Interviewer: The target is a glutaredoxin family protein from Mesobacillus zeae: MRLMGREVIVYTMEHCKFCEEEKEWLKSRGIPYEERNIVDNPSYLHDLEKRGVYGTPFTLIREDAGEEKAIKGFNQDVLEEYLGGMAKR

The starting binder is a nanobody, numbered sequentially along its chain: QVQLQESGGGLVQAGGSLRLSCAASGSPIGIFTVGWYRQAPGKLRELVAAINTGGNTYYADSVKGRFTISRDNAKNTVYLQMNSLKAEDTAVYYCNAKKLRYGGYDNYWGQGTQVTVSS

In silico complex, binder last:
Amino acid sequence: MRLMGREVIVYTMEHCKFCEEEKEWLKSRGIPYEERNIVDNPSYLHDLEKRGVYGTPFTLIREDAGEEKAIKGFNQDVLEEYLGGMAKR
Amino acid sequence: QVQLQESGGGLVQAGGSLRLSCAASGSPIGIFTVGWYRQAPGKLRELVAAINTGGNTYYADSVKGRFTISRDNAKNTVYLQMNSLKAEDTAVYYCNAKKLRYGGYDNYWGQGTQVTVSS
Repeated sequence: MRLMGREVIVYTMEHCKFCEEEKEWLKSRGIPYEERNIVDNPSYLHDLEKRGVYGTPFTLIREDAGEEKAIKGFNQDVLEEYLGGMAKR
Repeated sequence: QVQLQESGGGLVQAGGSLRLSCAASGSPIGIFTVGWYRQAPGKLRELVAAINTGGNTYYADSVKGRFTISRDNAKNTVYLQMNSLKAEDTAVYYCNAKKLRYGGYDNYWGQGTQVTVSS
């Protein structure tokens, strides 16, 4: 079950307008996600650093087969491309 | 906008202790997430410990229970207390400060201090 096996992770921070917009976009489509606030946990900030990412939101989409897609910023077109099939009916 | 200077490295016997200091100038250390990284020859640099602006900490599994990060805002300094040192702790240790800002962060690095653990 690809939808049930797909993990969505969103790295966020306080005072991040686009982080709030992405979370609203995901919730409006019933897409489950894990939020990782980089202010709260230095490990999450390090996750971004390891990937050369310097801004939020940053979204990881992980498949059961180990495939991973990374999305910098709140890019609705790219999110729809990868997550459009996860939306609840 | 912040300059970082590490000190406290050196040669120590296995099982011994060292305390590293990261002294900041140009900005208050308390506005940064501060981390200690280490890099041994031929290895990738790794995060060892970090402390955020709220005082929350992170430790790599390899150092949990042996290393302690702390901050003294009055002295504008972050410390790494390293106990029960092992040969595999030998590395150059770097202080890093991250300033979180709207939608992103900036990095600032020290020059590094060598820690060598002999058996």

Where do they meet?

Designer: The site includes the target's helical residues P42, S43, L45, H46, L48 and E49, and loop residues around H15, V39 and Y54. The nanobody's CDR2 lies over P42, while CDR3 reaches from the helix to the loops. All structures and outcomes here are computed, with no measurement behind them.

Interviewer: What does A to M at position 50 do?

Designer: It is predicted to be beneficial and gives us the working design. Both side chains at this CDR2 position touch target P42, and binder Y58 now also meets target H46. The longer, flexible methionine may fill the space against the helix better.

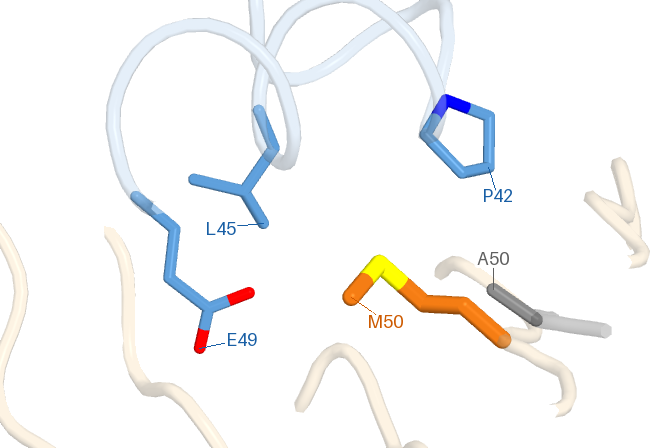
A to M at position 50 near target P42, L45 and E49, with the old side chain gray, the new one orange and target residues blue. These views use one predicted model apiece and draw its polar contacts as dashes; the text goes by what most predictions agree on, which may be fewer bonds.

Interviewer: And K to R at position 98 with G to Y at position 103, both in CDR3?

Designer: Predicted affinity falls sharply. Binder K98 has a salt bridge to target E49 and lies against L45, while binder G103 shares a backbone hydrogen bond with target T56. The candidate has no reliable placement, and either mutation could be responsible.

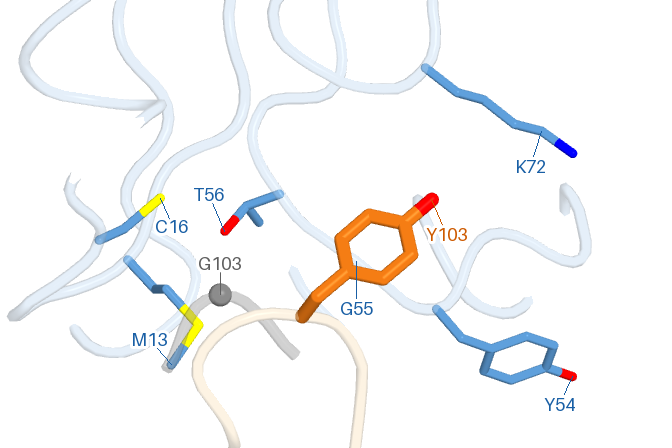
G to Y at position 103, with target C16, Y54, G55 and T56.

Interviewer: What about Y to N at position 58, in CDR2?

Designer: It is predicted to be neutral, so tyrosine stays. Asparagine keeps target P42 and S43 but loses H46, while binder M50 gains target L45. The ring seems dispensable.

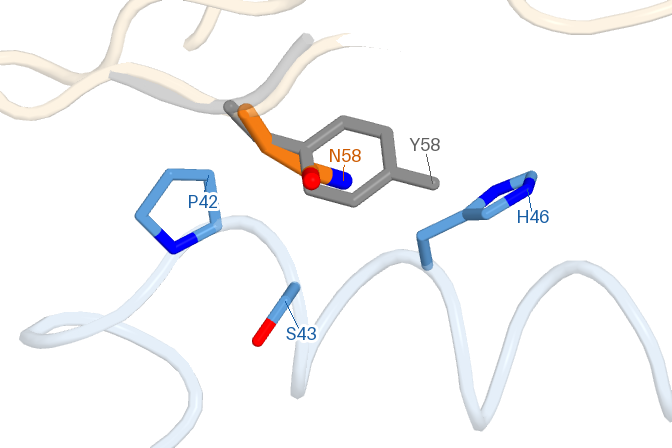
Y to N at position 58, with target P42, S43 and H46.

Interviewer: Suppose we pair G to Y at position 103 with G to H at position 104?

Designer: That candidate underperforms in silico. Tyrosine keeps the backbone bond to target T56 and adds contacts with C16, K17 and F18, while histidine, like the glycine it replaces, only grazes the target. Binder L100 loses target L45, so the added bulk may shift CDR3.

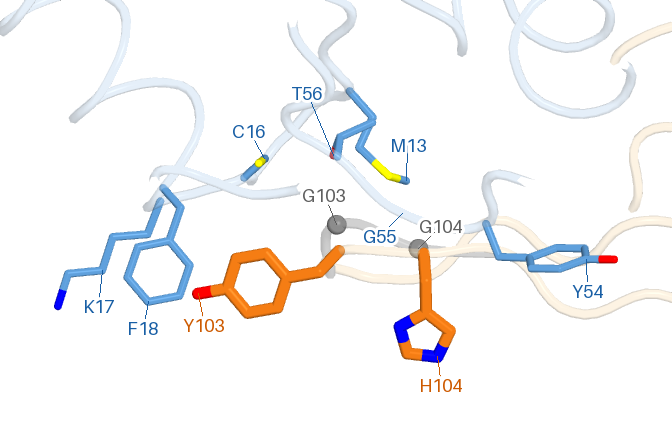
G to Y at position 103 and G to H at position 104, with target C16, K17, F18 and T56.

Interviewer: How does L to G at position 100 fare?

Designer: It is expected to be a much weaker binder. This CDR3 leucine rests on target I38, V39 and L45, a hydrophobic patch. Glycine has no side chain to cover it, and no dependable pose emerges.

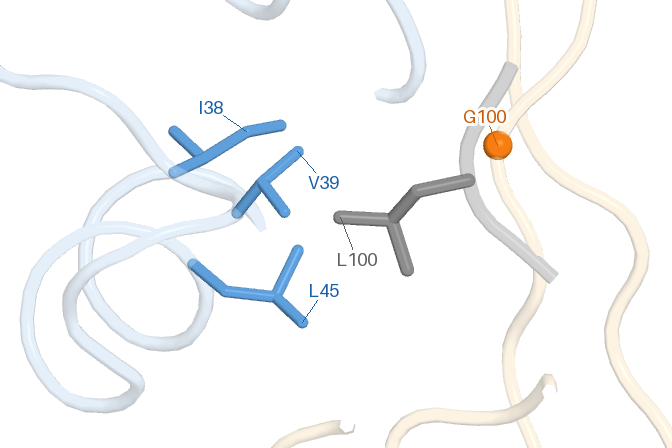
L to G at position 100, overlaid on the earlier design's pose, with target I38, V39 and L45.

Interviewer: And G to L at position 103?

Designer: That is computed to be strongly unfavorable. The backbone bond to target T56 disappears, and leucine only brushes the nearby loops. The position may need glycine's compactness or backbone freedom.

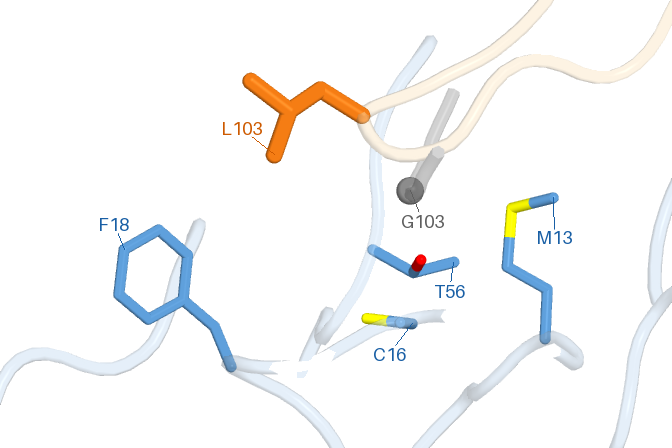
G to L at position 103, with target M13, C16, F18 and T56.

Interviewer: What happens with L to A at position 100?

Designer: Predicted affinity drops steeply, and the binding pose becomes uncertain. A methyl group is presumably too short to span target I38, V39 and L45 as leucine does.

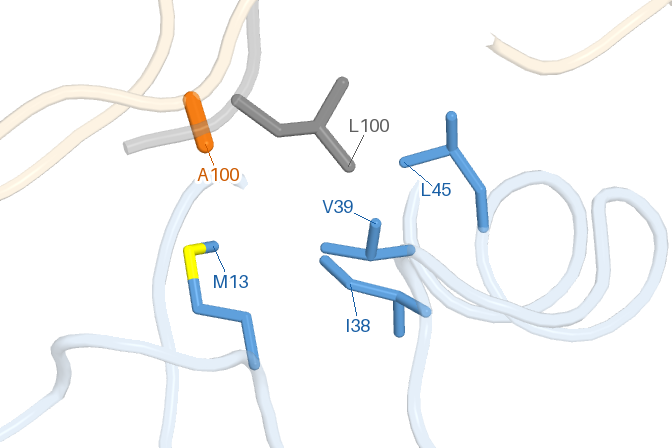
L to A at position 100, overlaid on the earlier design's pose, with target M13, I38, V39 and L45.

Interviewer: Take R to G at position 101 with Y to F at position 105, in CDR3.

Designer: Predicted affinity holds level, and the working design is unchanged. Position 101 hardly meets the target either way. Phenylalanine keeps target L45 and Y54 and gains I38, but loses tyrosine's hydrogen bonds to the V53 and Y54 backbone. Binder M50 also gains target L45, so nonpolar contact may offset the lost bonds.

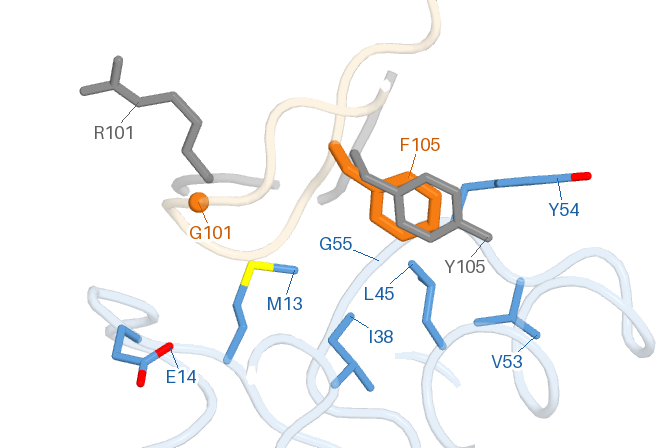
Y to F at position 105 and R to G at position 101, with target M13, I38, L45, V53 and Y54.

Interviewer: What of Y to G at position 58 with L to I at position 100?

Designer: The pair is predicted to be severely deleterious. With no credible pose, new contacts cannot be read. Glycine removes the ring lying on the target helix, and isoleucine's earlier branch may fit leucine's patch poorly, but the effects cannot be separated.

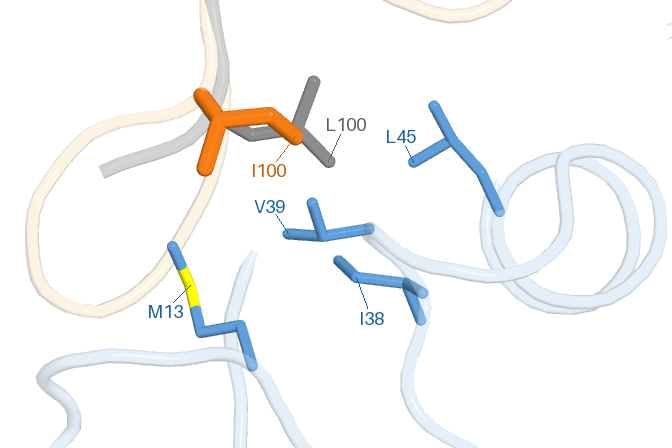
L to I at position 100, with target M13, I38, V39 and L45.

Interviewer: And K to S at position 98 with G to S at position 103?

Designer: This candidate underperforms badly in silico and has no trustworthy placement. Serine cannot replace lysine's salt bridge to target E49, and a side chain at 103 may disturb the backbone pairing with target T56. Either could matter.

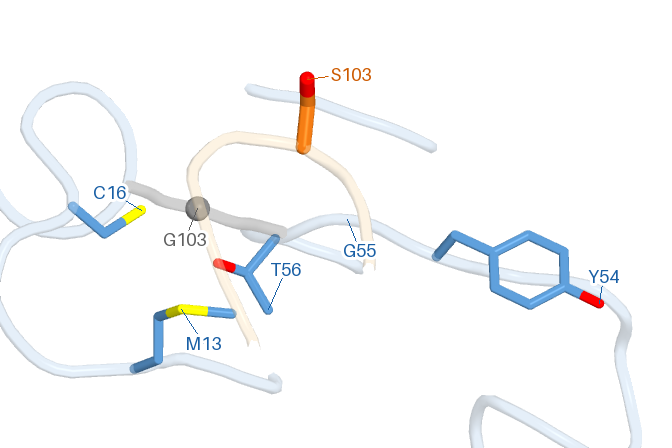
G to S at position 103, overlaid on the earlier design's pose, with target M13, C16, Y54, G55 and T56.

Interviewer: How about Y to G at position 102 with Y to I at position 105?

Designer: It is expected to be a stronger binder, and both CDR3 mutations carry forward. Position 102 only skims target M13 and H15, before and after. Isoleucine gives up target L45 and the bond to V53, but gains I38 and keeps both the packing and the backbone bond with Y54. Binder M50 picks up target L45. A compact hydrophobic side chain may suit this spot, though neither mutation can take sole credit.

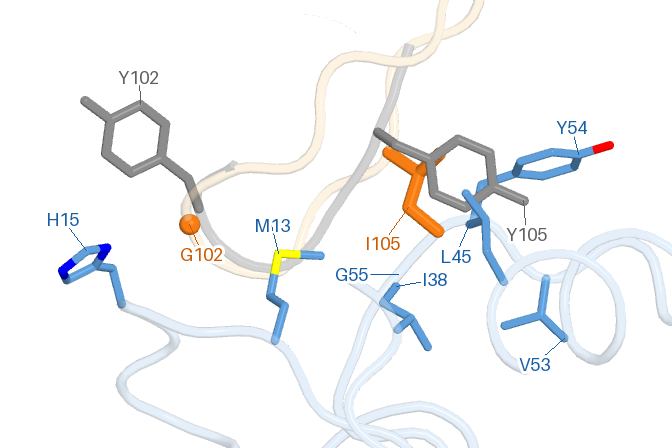
Y to I at position 105 and Y to G at position 102, with target M13, H15, I38, L45 and Y54.

Interviewer: What comes of T to V at position 33, in CDR1, with G to S at position 104?

Designer: Predicted affinity rises, and both join the working design. Valine meets target L45 as threonine does, with a methyl replacing the hydroxyl, which plausibly suits a leucine neighbor. Position 104 still only grazes target M13, Y54 and G55. The contacts themselves do not explain the gain.

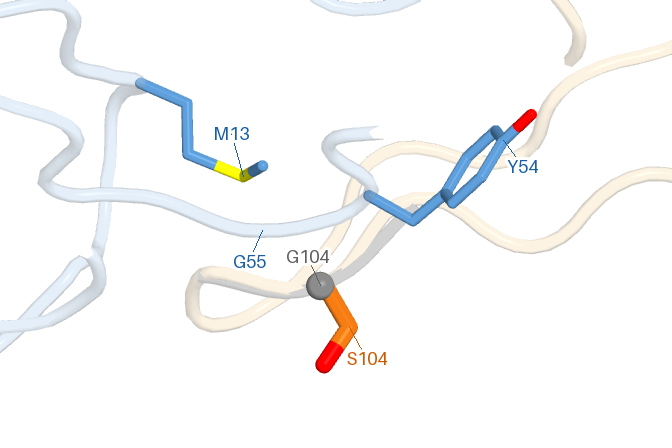
G to S at position 104, with target M13, Y54 and G55.

Interviewer: And Y to N at position 58 with L to D at position 100?

Designer: They are computed to be highly unfavorable, leaving no convincing pose. Binder L100 now covers target M13 as well as I38, V39 and L45, and a charge there would be costly to bury. Aspartate is the likelier cause, since asparagine alone at 58 is neutral in the earlier prediction.

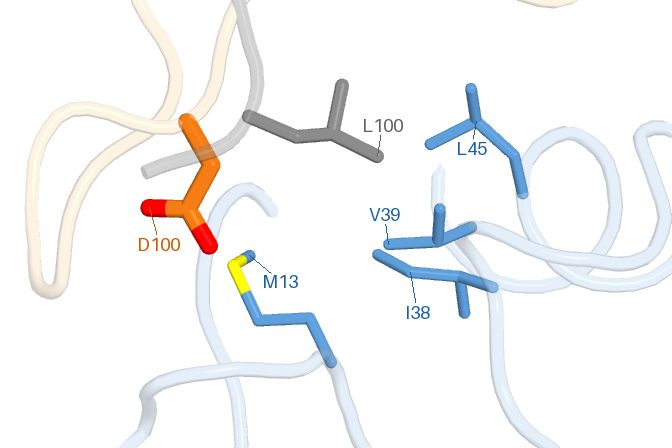
L to D at position 100, overlaid on the earlier design's pose, with target M13, I38, V39 and L45.

Interviewer: What about N to S at position 56 with T to K at position 57, in CDR2?

Designer: The pair is predicted to be neutral and is not kept. Serine stays against target P42 but loses asparagine's hydrogen bond to the D40 backbone, apparently at little cost. Position 57 remains peripheral.

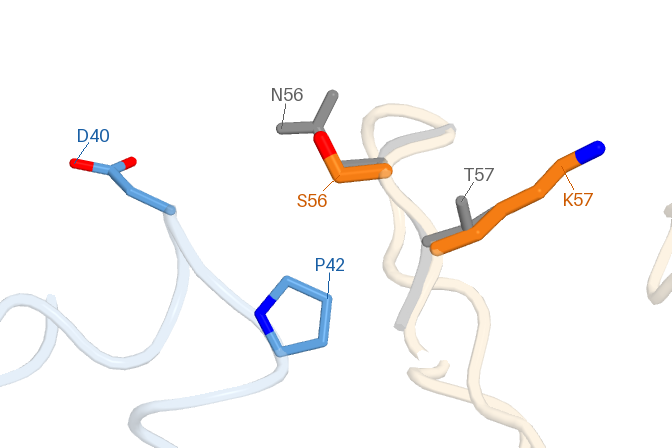
N to S at position 56 and T to K at position 57, with target D40 and P42.

Interviewer: Consider S to A at position 104 with I to Y at position 105.

Designer: Predicted affinity falls a long way. Position 104 still has little contact. Tyrosine restores the bond to target V53 but loses I38, while binder M50 loses target L45 and binder L100 loses target M13. The ring may loosen the surrounding hydrophobic cluster, although alanine could contribute.

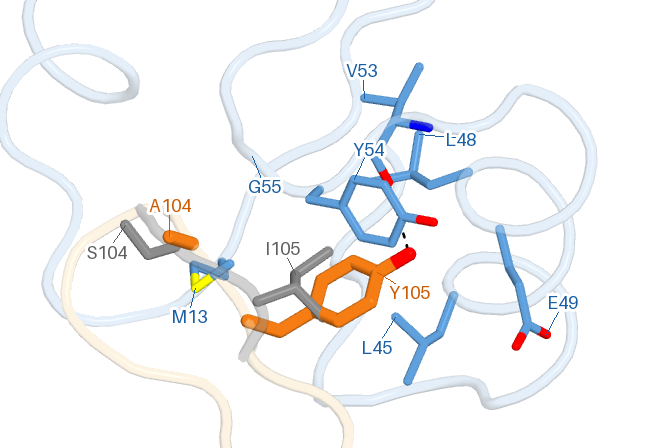
I to Y at position 105 and S to A at position 104, with target M13, L45, V53 and Y54.

Interviewer: How does Y to N at position 58 do alone in this working design?

Designer: It performs about equally in silico, so tyrosine remains. Asparagine again holds target P42 and S43 and lets go of H46, a contact that appears optional for this position.

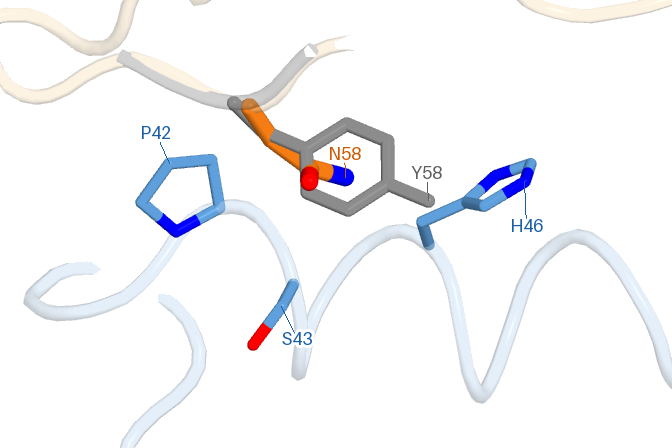
Y to N at position 58, with target P42, S43 and H46.

Interviewer: And N to F at position 56?

Designer: Predicted affinity is essentially unchanged, and asparagine stays. Phenylalanine touches target P42 but cannot make the side-chain bond to D40. As with serine, that loss seems tolerable.

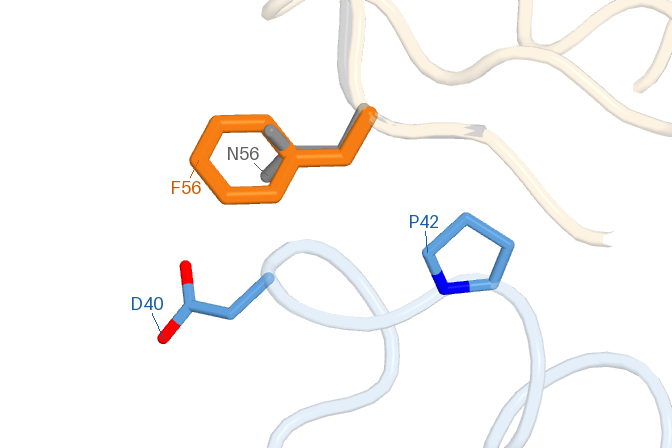
N to F at position 56, with target D40 and P42.

Interviewer: Which design comes out best overall?

Designer: The one carrying V33, M50, G102, S104 and I105. It has a confidently modelled interface and is expected to be a much stronger binder than the start: QVQLQESGGGLVQAGGSLRLSCAASGSPIGIFVVGWYRQAPGKLRELVAMINTGGNTYYADSVKGRFTISRDNAKNTVYLQMNSLKAEDTAVYYCNAKKLRGGSIDNYWGQGTQVTVSS

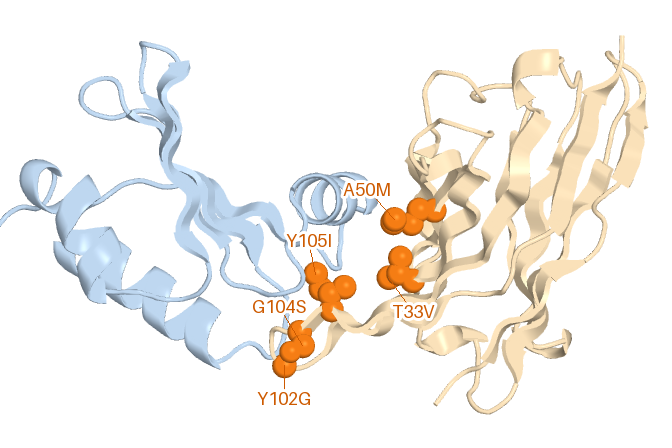
The whole final complex, with the target pale blue, the binder pale orange and side chains that differ from the start as orange spheres.

Interviewer: What does this target want from a binder?

Designer: The predictions favor hydrophobic cover over target M13, I38, V39, P42, L45 and Y54. On the binder, that means leucine at 100, methionine at 50, and probably isoleucine at 105 and valine at 33, though those two arrive with other mutations.

They also favor glycine at 103, pairing with the target's T56 backbone, and retaining lysine at 98 opposite target E49, although lysine is never changed alone. Binder Y37 and N52 add hydrogen bonds to target E49 and V39, but their importance is untested. Binder positions 56 and 58 allow some variation.

The things to avoid are a small or charged residue at 100, bulk at 103, and gaining a polar bond at the expense of the hydrophobic cluster.